The target is a single-stranded DNA-binding protein from Macrococcus, possibly one domain of it.

Target sequence: MINMLSGLYVEGFVNNEPQISKTENNVPKTIIYLTCRIDVKQKESDDNYSVSKKYVTLPFRVFGSTASFFFENIVKGQRILVEYKIESYREENKGFPIPSLVCTSIRTLETTEVAKDRLLKQRLEREERQKEENESVVENEEKEGKKQSYDISDEELPFD

Starting minibinder sequence: GDDGDDDDDDDEEYIRRMAEIAVQIYELLRENGPSMSPQQVALIRASLAFILAEIRYYLERRQ

Modelled complex:
């Protein structure tokens, strides 16, 4: 039997601003919240399946130089490939370990500029649609709404 | 013992985010678990276990 608890890979979009801290032993540490797409097949009939796209955000613990690399080089929204292992994590007060995901390496699947450009284009397209909707409405209804601001300022990261 | 520490606010936001992820994961597993590969299920179950442990740890330490 082959145990596959290390050398595992998943790709996704970074769902948090990179941060960094240190362990008690002064080792850099961080966490990646990675939003991943999974395709789920649902049976439609005896001979046919449909595919549903589902998204899940998963936390990966990161240590050492890999944590520093993430903090220094990766931006929120960037598409990356994470190599990881499933590792036992034990709380001091517990009698048994808890599994956790530990990222062991990161590969960028796009440059930071491509990621930033995509987010900018998405924001501009939202603003353009909003502008067109406003112009087509004969409307004196300006208000109420400070809530419109967060519609405009949404990063449109698909996963928040 | 008061409050008003900025660190407490950061911990609340961390726990809120973790709780949101936990709910999302729990619902995904319940609705789609039988259709996922064993590797996907293992990945997602490990994430849920870690998140629940983190939430419990912070809640117990804050009381």
């Amino acid at each position: 039997m082959i145990n596959m608890l290390s050398g595992l890979y998943v790709e996704g979009f970074v769902n948090n601003e990179p941060q960094i801290s240190k362990t008690e032993n002064n080792v850099p540490k961080t966490i990646i919240y990675l939003t991943c797409r999974i395709d789920v097949k649902q049976k439609e009939s005896d001979d046919n399946y449909s595919v549903s796209k589902k998204y899940v955000t998963l936390p990966f613990r990161v240590f050492g130089s890999t944590a520093s690399f993430f903090f220094e080089n990766i931006v929120k929204g960037q598409r990356i490939l994470v190599e990881y292992k499933i590792e036992s994590y034990r709380e001091e007060n517990k009698g048994f370990p808890i599994p956790s995901l530990v990222c062991t390496s990161i590969r960028t699947l796009e440059t930071t500029e491509v990621a930033k450009d995509r987010l900018l284009k998405q924001r501009l397209e939202r603003e353009e649609r909003q502008k067109e909707e406003n112009e087509s409405v004969v409307e004196n209804e300006e208000k109420e709404g400070k809530k419109q601001s967060y519609d405009i300022s949404d990063e449109e990261l698909p996963f928040d | 013992g008061d409050d008003g520490d900025d660190d407490d606010d950061d911990d609340e936001e961390y726990i809120r985010r973790m709780a949101e992820i936990a709910v999302q994961i729990y619902e995904l597993l319940r609705e789609n678990g039988p259709s996922m590969s064993p590797q996907q299920v293992a990945l997602i179950r490990a994430s849920l276990a870690f998140i629940l442990a983190e939430i419990r740890y912070y809640l117990e330490r804050r009381q």

All structures and binding outcomes described here come from computation, and none has been measured.

## Variant 1

The binder substitutions E54->F and R56->Q, both in helix 2, greatly reduce predicted binding. In the parent sequence, E54 has no stable target contact, while R56 forms a salt bridge with target E91 and lies near the like-charged target K94. Neutral glutamine cannot keep that bridge, a possible cause of the loss, but the variant cannot be placed reliably on the target.

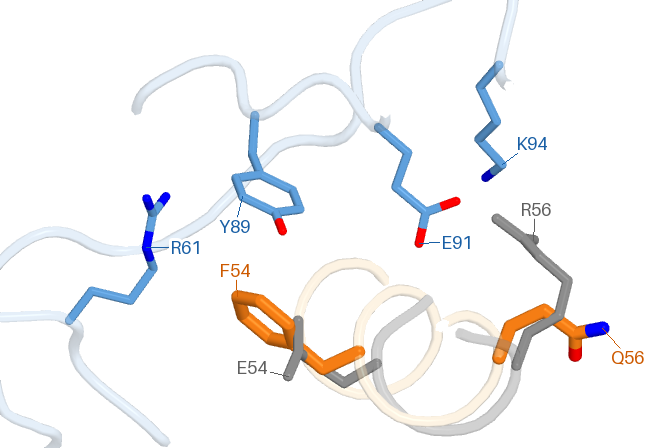
E54->F and R56->Q overlaid on the parent pose near target R61, E91 and K94, with old side chains in gray, new ones in orange and target residues in blue. The close-ups each come from a single predicted structure, whose polar contacts are dashed; only those that persist from model to model count as bonds in the text.

## Variant 2

Together, S47->N and I51->M are expected to reduce affinity sharply. Both original helix 2 residues rest against target P59, and no dependable binding mode emerges after their replacement. A larger amide and a longer, unbranched side chain may fit poorly around the rigid proline ring.

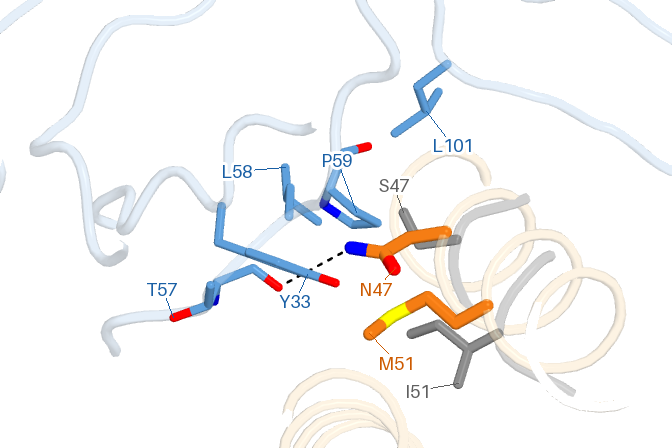
S47->N and I51->M with target T57, L58 and P59.

## Variant 3

With Q24->Y, Q40->L and A53->R, predicted binding falls steeply. The original residues make only glancing contacts: Q24 with target T57, Q40 with target I38, and A53 with target E91 and I98. Added bulk at 24 or 53 might crowd the interface, but the variant's placement is too uncertain to single out a cause.

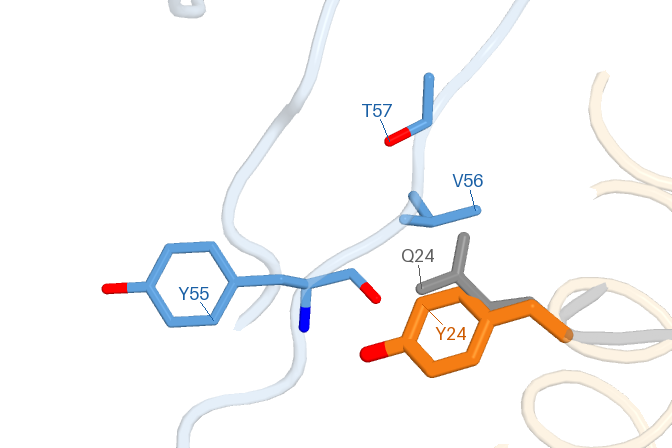
Q24->Y overlaid on the parent pose beside target Y55, V56 and T57.

## Variant 4

The single substitution M36->F is expected to reduce affinity. M36, in the binder's loop, lies against target I38, whereas the variant has no well-defined pose. A rigid ring may adapt to this spot less easily than flexible methionine, although both are hydrophobic.

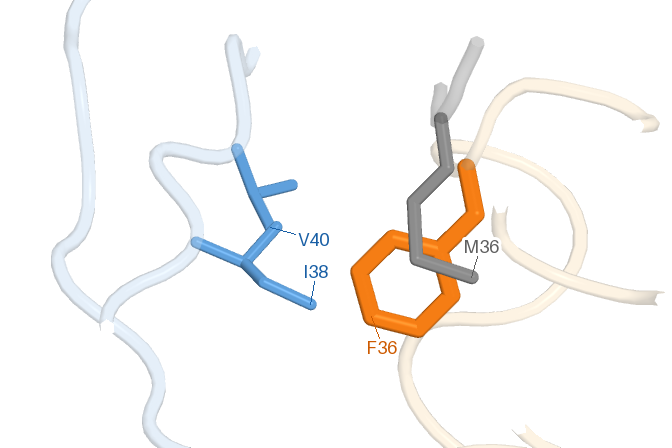
M36->F with target I38 and V40.

## Variant 5

Combining Q24->I, L43->N and Y57->F strongly reduces predicted binding. Binder Q24 only grazes target T57 and Y57 has no consistent contact, but L43 sits against target L58, Y84 and L101. Placing a polar amide in that hydrophobic patch is the likeliest problem, though this is an inference, as the modelled complex is unreliable.

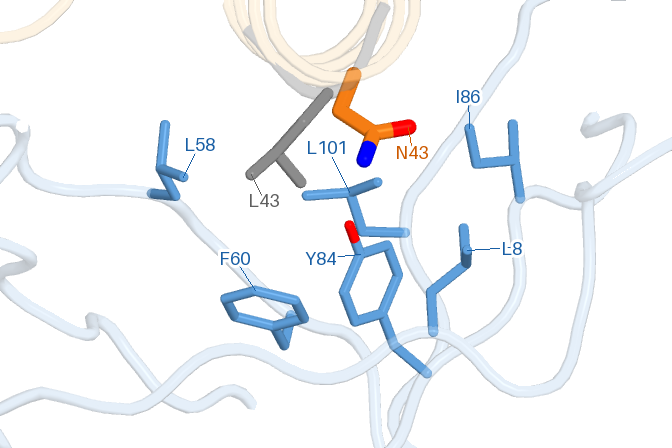
L43->N overlaid on the parent pose among target L58, Y84, I86 and L101.

## Variant 6

Q24->M, N32->T and A49->S produce a large drop in expected affinity. In the parent sequence, Q24 brushes target T57, N32 at the end of helix 1 meets target V40, and A49 in helix 2 meets target P99. Threonine may reach less far and serine may suit proline less well, but no trustworthy pose is available to check either idea.

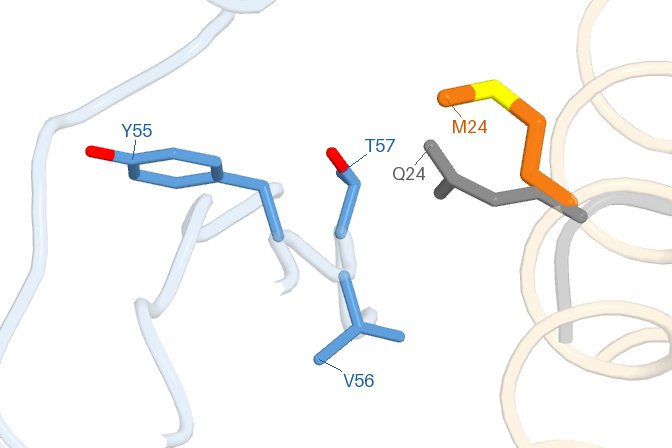
Q24->M overlaid on the parent pose near target Y55, V56 and T57.

## Variant 7

After D10->M in helix 1, predicted binding is essentially unchanged. Neither side chain holds a contact with the target, which probably explains why removing the charge matters little. Elsewhere, binder L43 loses its contact with target L58 at no evident cost. The substitution is not kept.

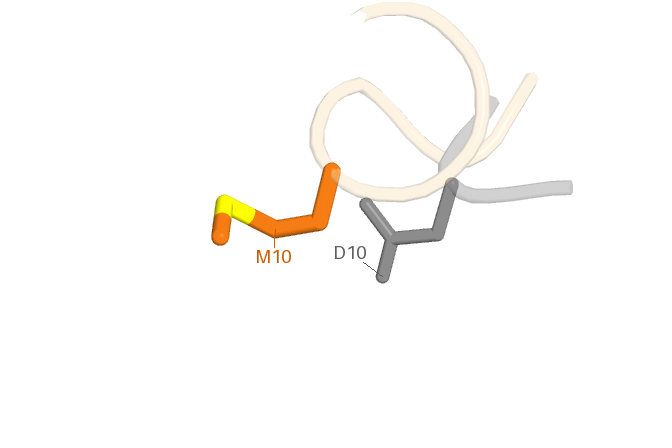
D10->M, with no target residue close enough to be drawn.

## Variant 8

A49->M is expected to enhance affinity. Alanine at this helix 2 position touches target P99, while the longer methionine lies against the neighbouring I98. A larger nonpolar side chain plausibly covers more of this hydrophobic stretch of strand. This variant becomes the parent sequence.

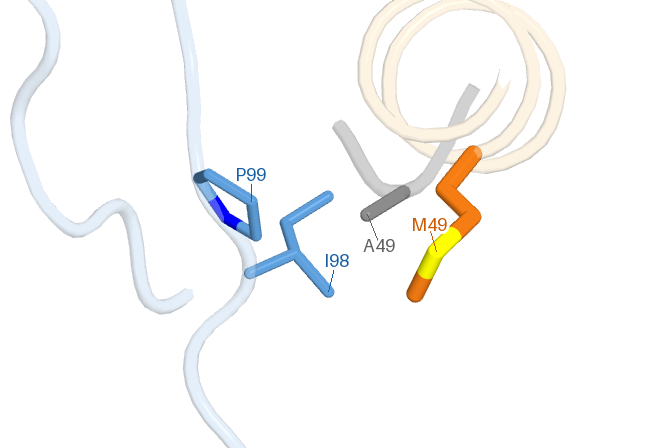
A49->M with target I98 and P99.

## Variant 9

When M36->L, S47->W and I51->F are made together, predicted binding is much reduced. Binder M36 has only a marginal contact with target I38 in this parent, while S47 and I51 both meet target P59. The variant does not settle into a credible pose. As in variant 2, changing this pair may spoil a close fit, here through two bulky rings.

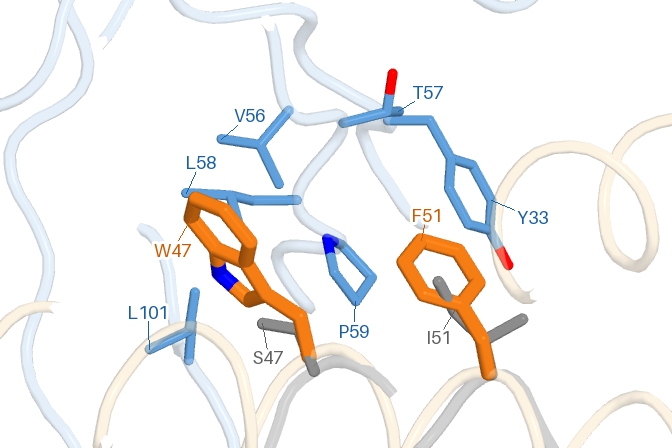
S47->W and I51->F overlaid on the parent pose around target T57, L58 and P59.

## Variant 10

The set I21->S, N32->Y and F50->S is expected to weaken binding severely. All three positions are at the interface: I21 against target T57, N32 against target V40, and F50 against target I31, P59 and R61. The serines remove considerable hydrophobic surface and tyrosine adds bulk. Any of these could contribute, and the new contacts cannot be assigned with confidence.

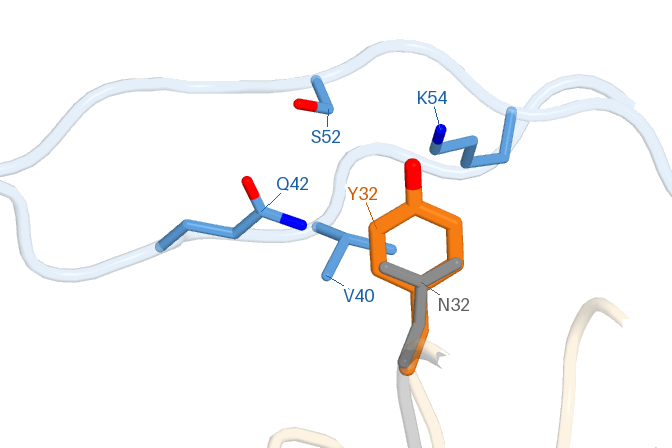
N32->Y overlaid on the parent pose near target V40, Q42 and K54.

## Variant 11

With M18->N, S35->N and M49->I, predicted binding is greatly improved. In helix 1, M18 only skims target Y33, whereas N18 packs against it and forms a hydrogen bond to it. Binder S35 hydrogen bonds to the backbone of target K41, while N35 instead lies against target K41 and Q42. The contact at binder position 49 shifts from target I98 to P99.

Elsewhere, binder A53 takes up contact with target I98 and binder R17 with target Y33, while binder Y14 loses its hydrogen bond to Y33. Fuller coverage of these target residues may explain the gain, but no one substitution can be credited. All three enter the parent sequence.

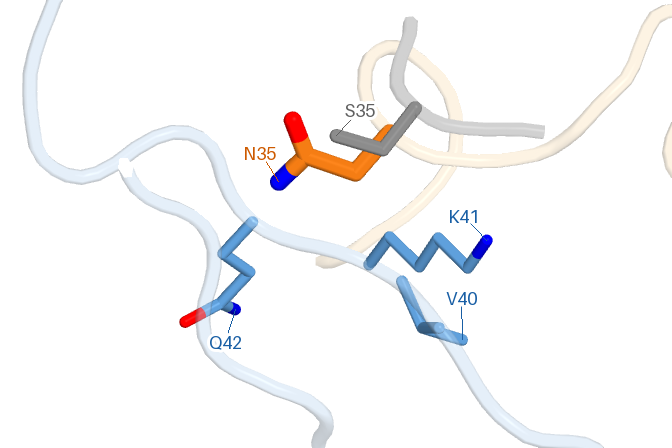
S35->N with target V40, K41 and Q42.

## Variant 12

Q24->M, now on its own, leaves expected affinity about the same. Glutamine has no persistent target contact in this parent, and methionine only just reaches target T57. This hints that the other substitutions caused the loss in variant 6, although the parent differs. Q24 is retained.

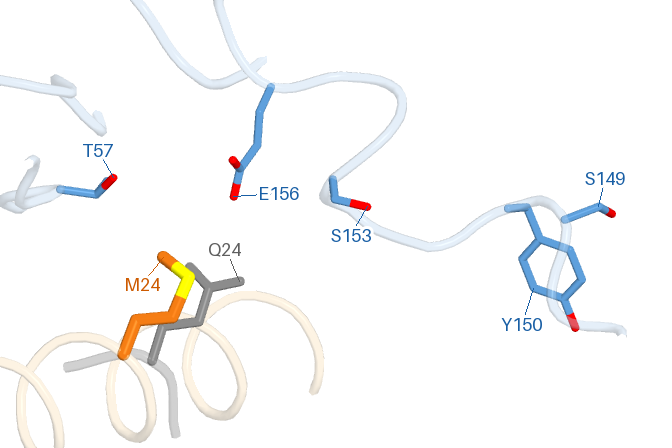
Q24->M with target T57, S149 and Y150.

## Variant 13

The pair R17->F and L43->V is expected to enhance affinity. F17 keeps the arginine's contact with target Y33 and adds target Y150, a setting that should suit an aromatic ring. The smaller V43 stays against target Y84 and L101 but loses L58. Binder Y14 regains its hydrogen bond to target Y33, and binder I44 loses contact with target V56. The added aromatic packing is a plausible source of the gain, though it is not tested separately. Both substitutions are carried forward.

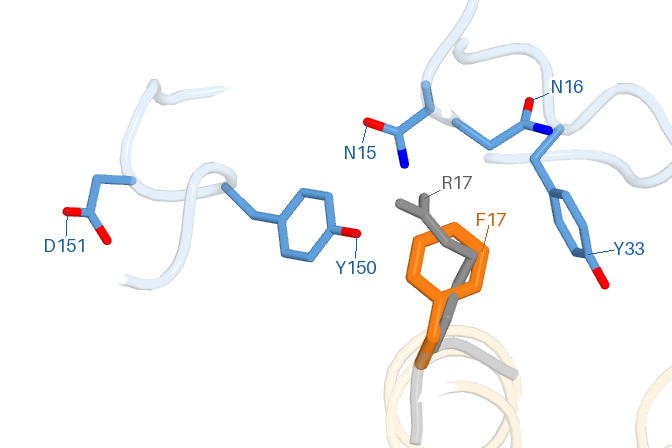
R17->F with target N15, N16, Y33 and Y150.

## Variant 14

I25->K, V43->I and Y57->W together reduce predicted binding. Binder I25 lightly touches target V56 and T57, whereas K25 lies along V56 and hydrogen bonds to the T57 backbone. I43 restores the contact with target L58, and binder L28 gains one with target I38. W57 loses the tyrosine's faint contact with target E91. These mostly added contacts do not explain the decline, though partly burying the lysine's charge could be costly. The parent sequence stands.

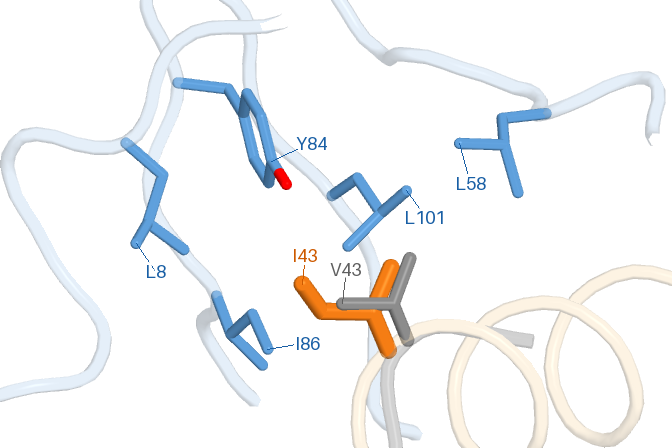
V43->I with target L58, Y84, I86 and L101.

## Variant 15

Y14->F makes no appreciable difference to predicted binding. Removing the hydroxyl ends the hydrogen bond to target Y33, and the ring now only brushes that residue. Meanwhile, binder Q24 gains a hydrogen bond to the backbone of target T57. Either this compensates or the Y14 bond contributes little. Y14 is retained.

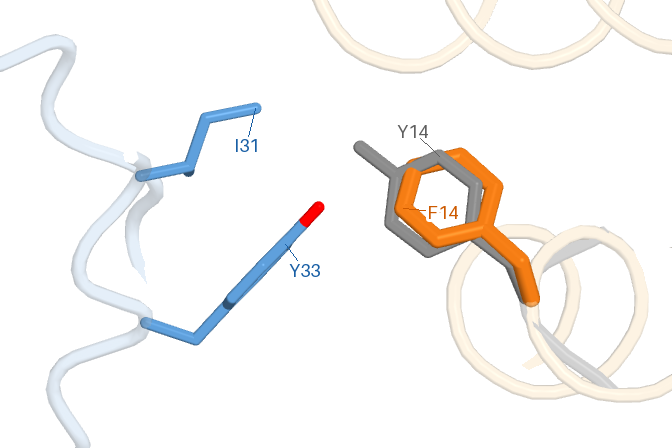
Y14->F with target I31 and Y33.

## Variant 16

L28->Q with F50->V is expected to reduce affinity substantially. Binder L28 gives up its packing against target K54 and V56, and Q28 instead hydrogen bonds to the backbone of target Y55. F50 spans target I31, P59, R61, Y89 and S100, of which valine keeps only P59. Binder A53 also loses target I98.

New contacts form from binder N32 to target K54 and from binder I44 to target V56, along with a salt bridge from binder E54 to target R61. They apparently cannot offset the lost packing, and neither substitution is kept.

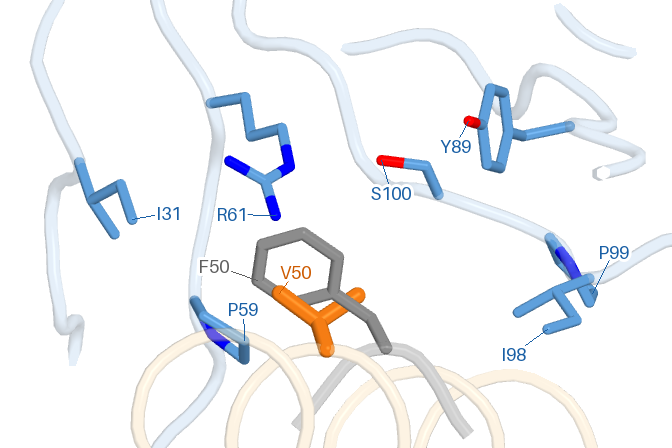
F50->V with target I31, P59, R61, Y89 and S100.

## Final design and target preferences

The best design is variant 13, which differs from the start by R17->F, M18->N, S35->N, L43->V and A49->I. Its predicted binding is far better than that of the starting design, and its interface is modelled with confidence.

Final sequence: GDDGDDDDDDDEEYIRFNAEIAVQIYELLRENGPNMSPQQVAVIRASLIFILAEIRYYLERRQ

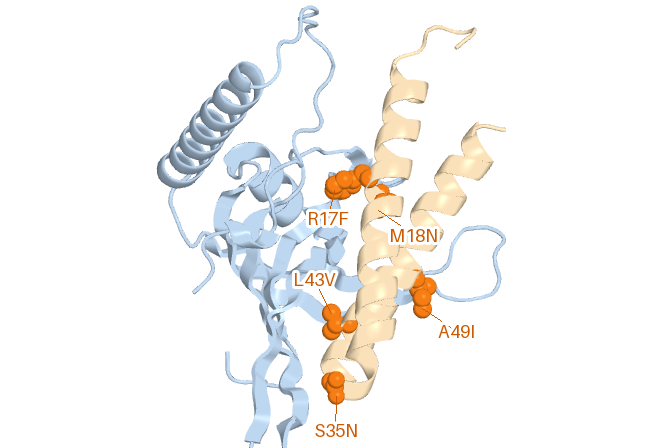
The whole final complex, with the target in pale blue, the binder in pale orange and side chains that differ from the start as orange spheres.

The predictions favor largely nonpolar packing against the target's strands, supported by a few polar contacts. On binder helix 1, an aromatic residue at 17 meets target Y33 and Y150, and asparagine at 18 hydrogen bonds to Y33, while the hydroxyl of Y14 appears dispensable. Hydrophobic I21 covers target Y33 and T57, L28 covers target K54 and V56, and N32 meets target V40.

On helix 2, the favored pattern is a compact hydrophobic residue at 43 against target Y84 and L101, a large aromatic at 50, and S47 and I51 beside target P59. Target I98 and P99 suit a nonpolar residue larger than alanine at 49, flanked by alanines at 46 and 53. Binder Q40 hydrogen bonds to the backbone of target D39, and R56 pairs with target E91.

The predictions argue against phenylalanine at 36, bulkier residues at 47 and 51, small residues at 50, polar replacements at 21, 28 or 43, and loss of the charge at 56. Except for position 36, these cautions rest on combined substitutions and remain tentative.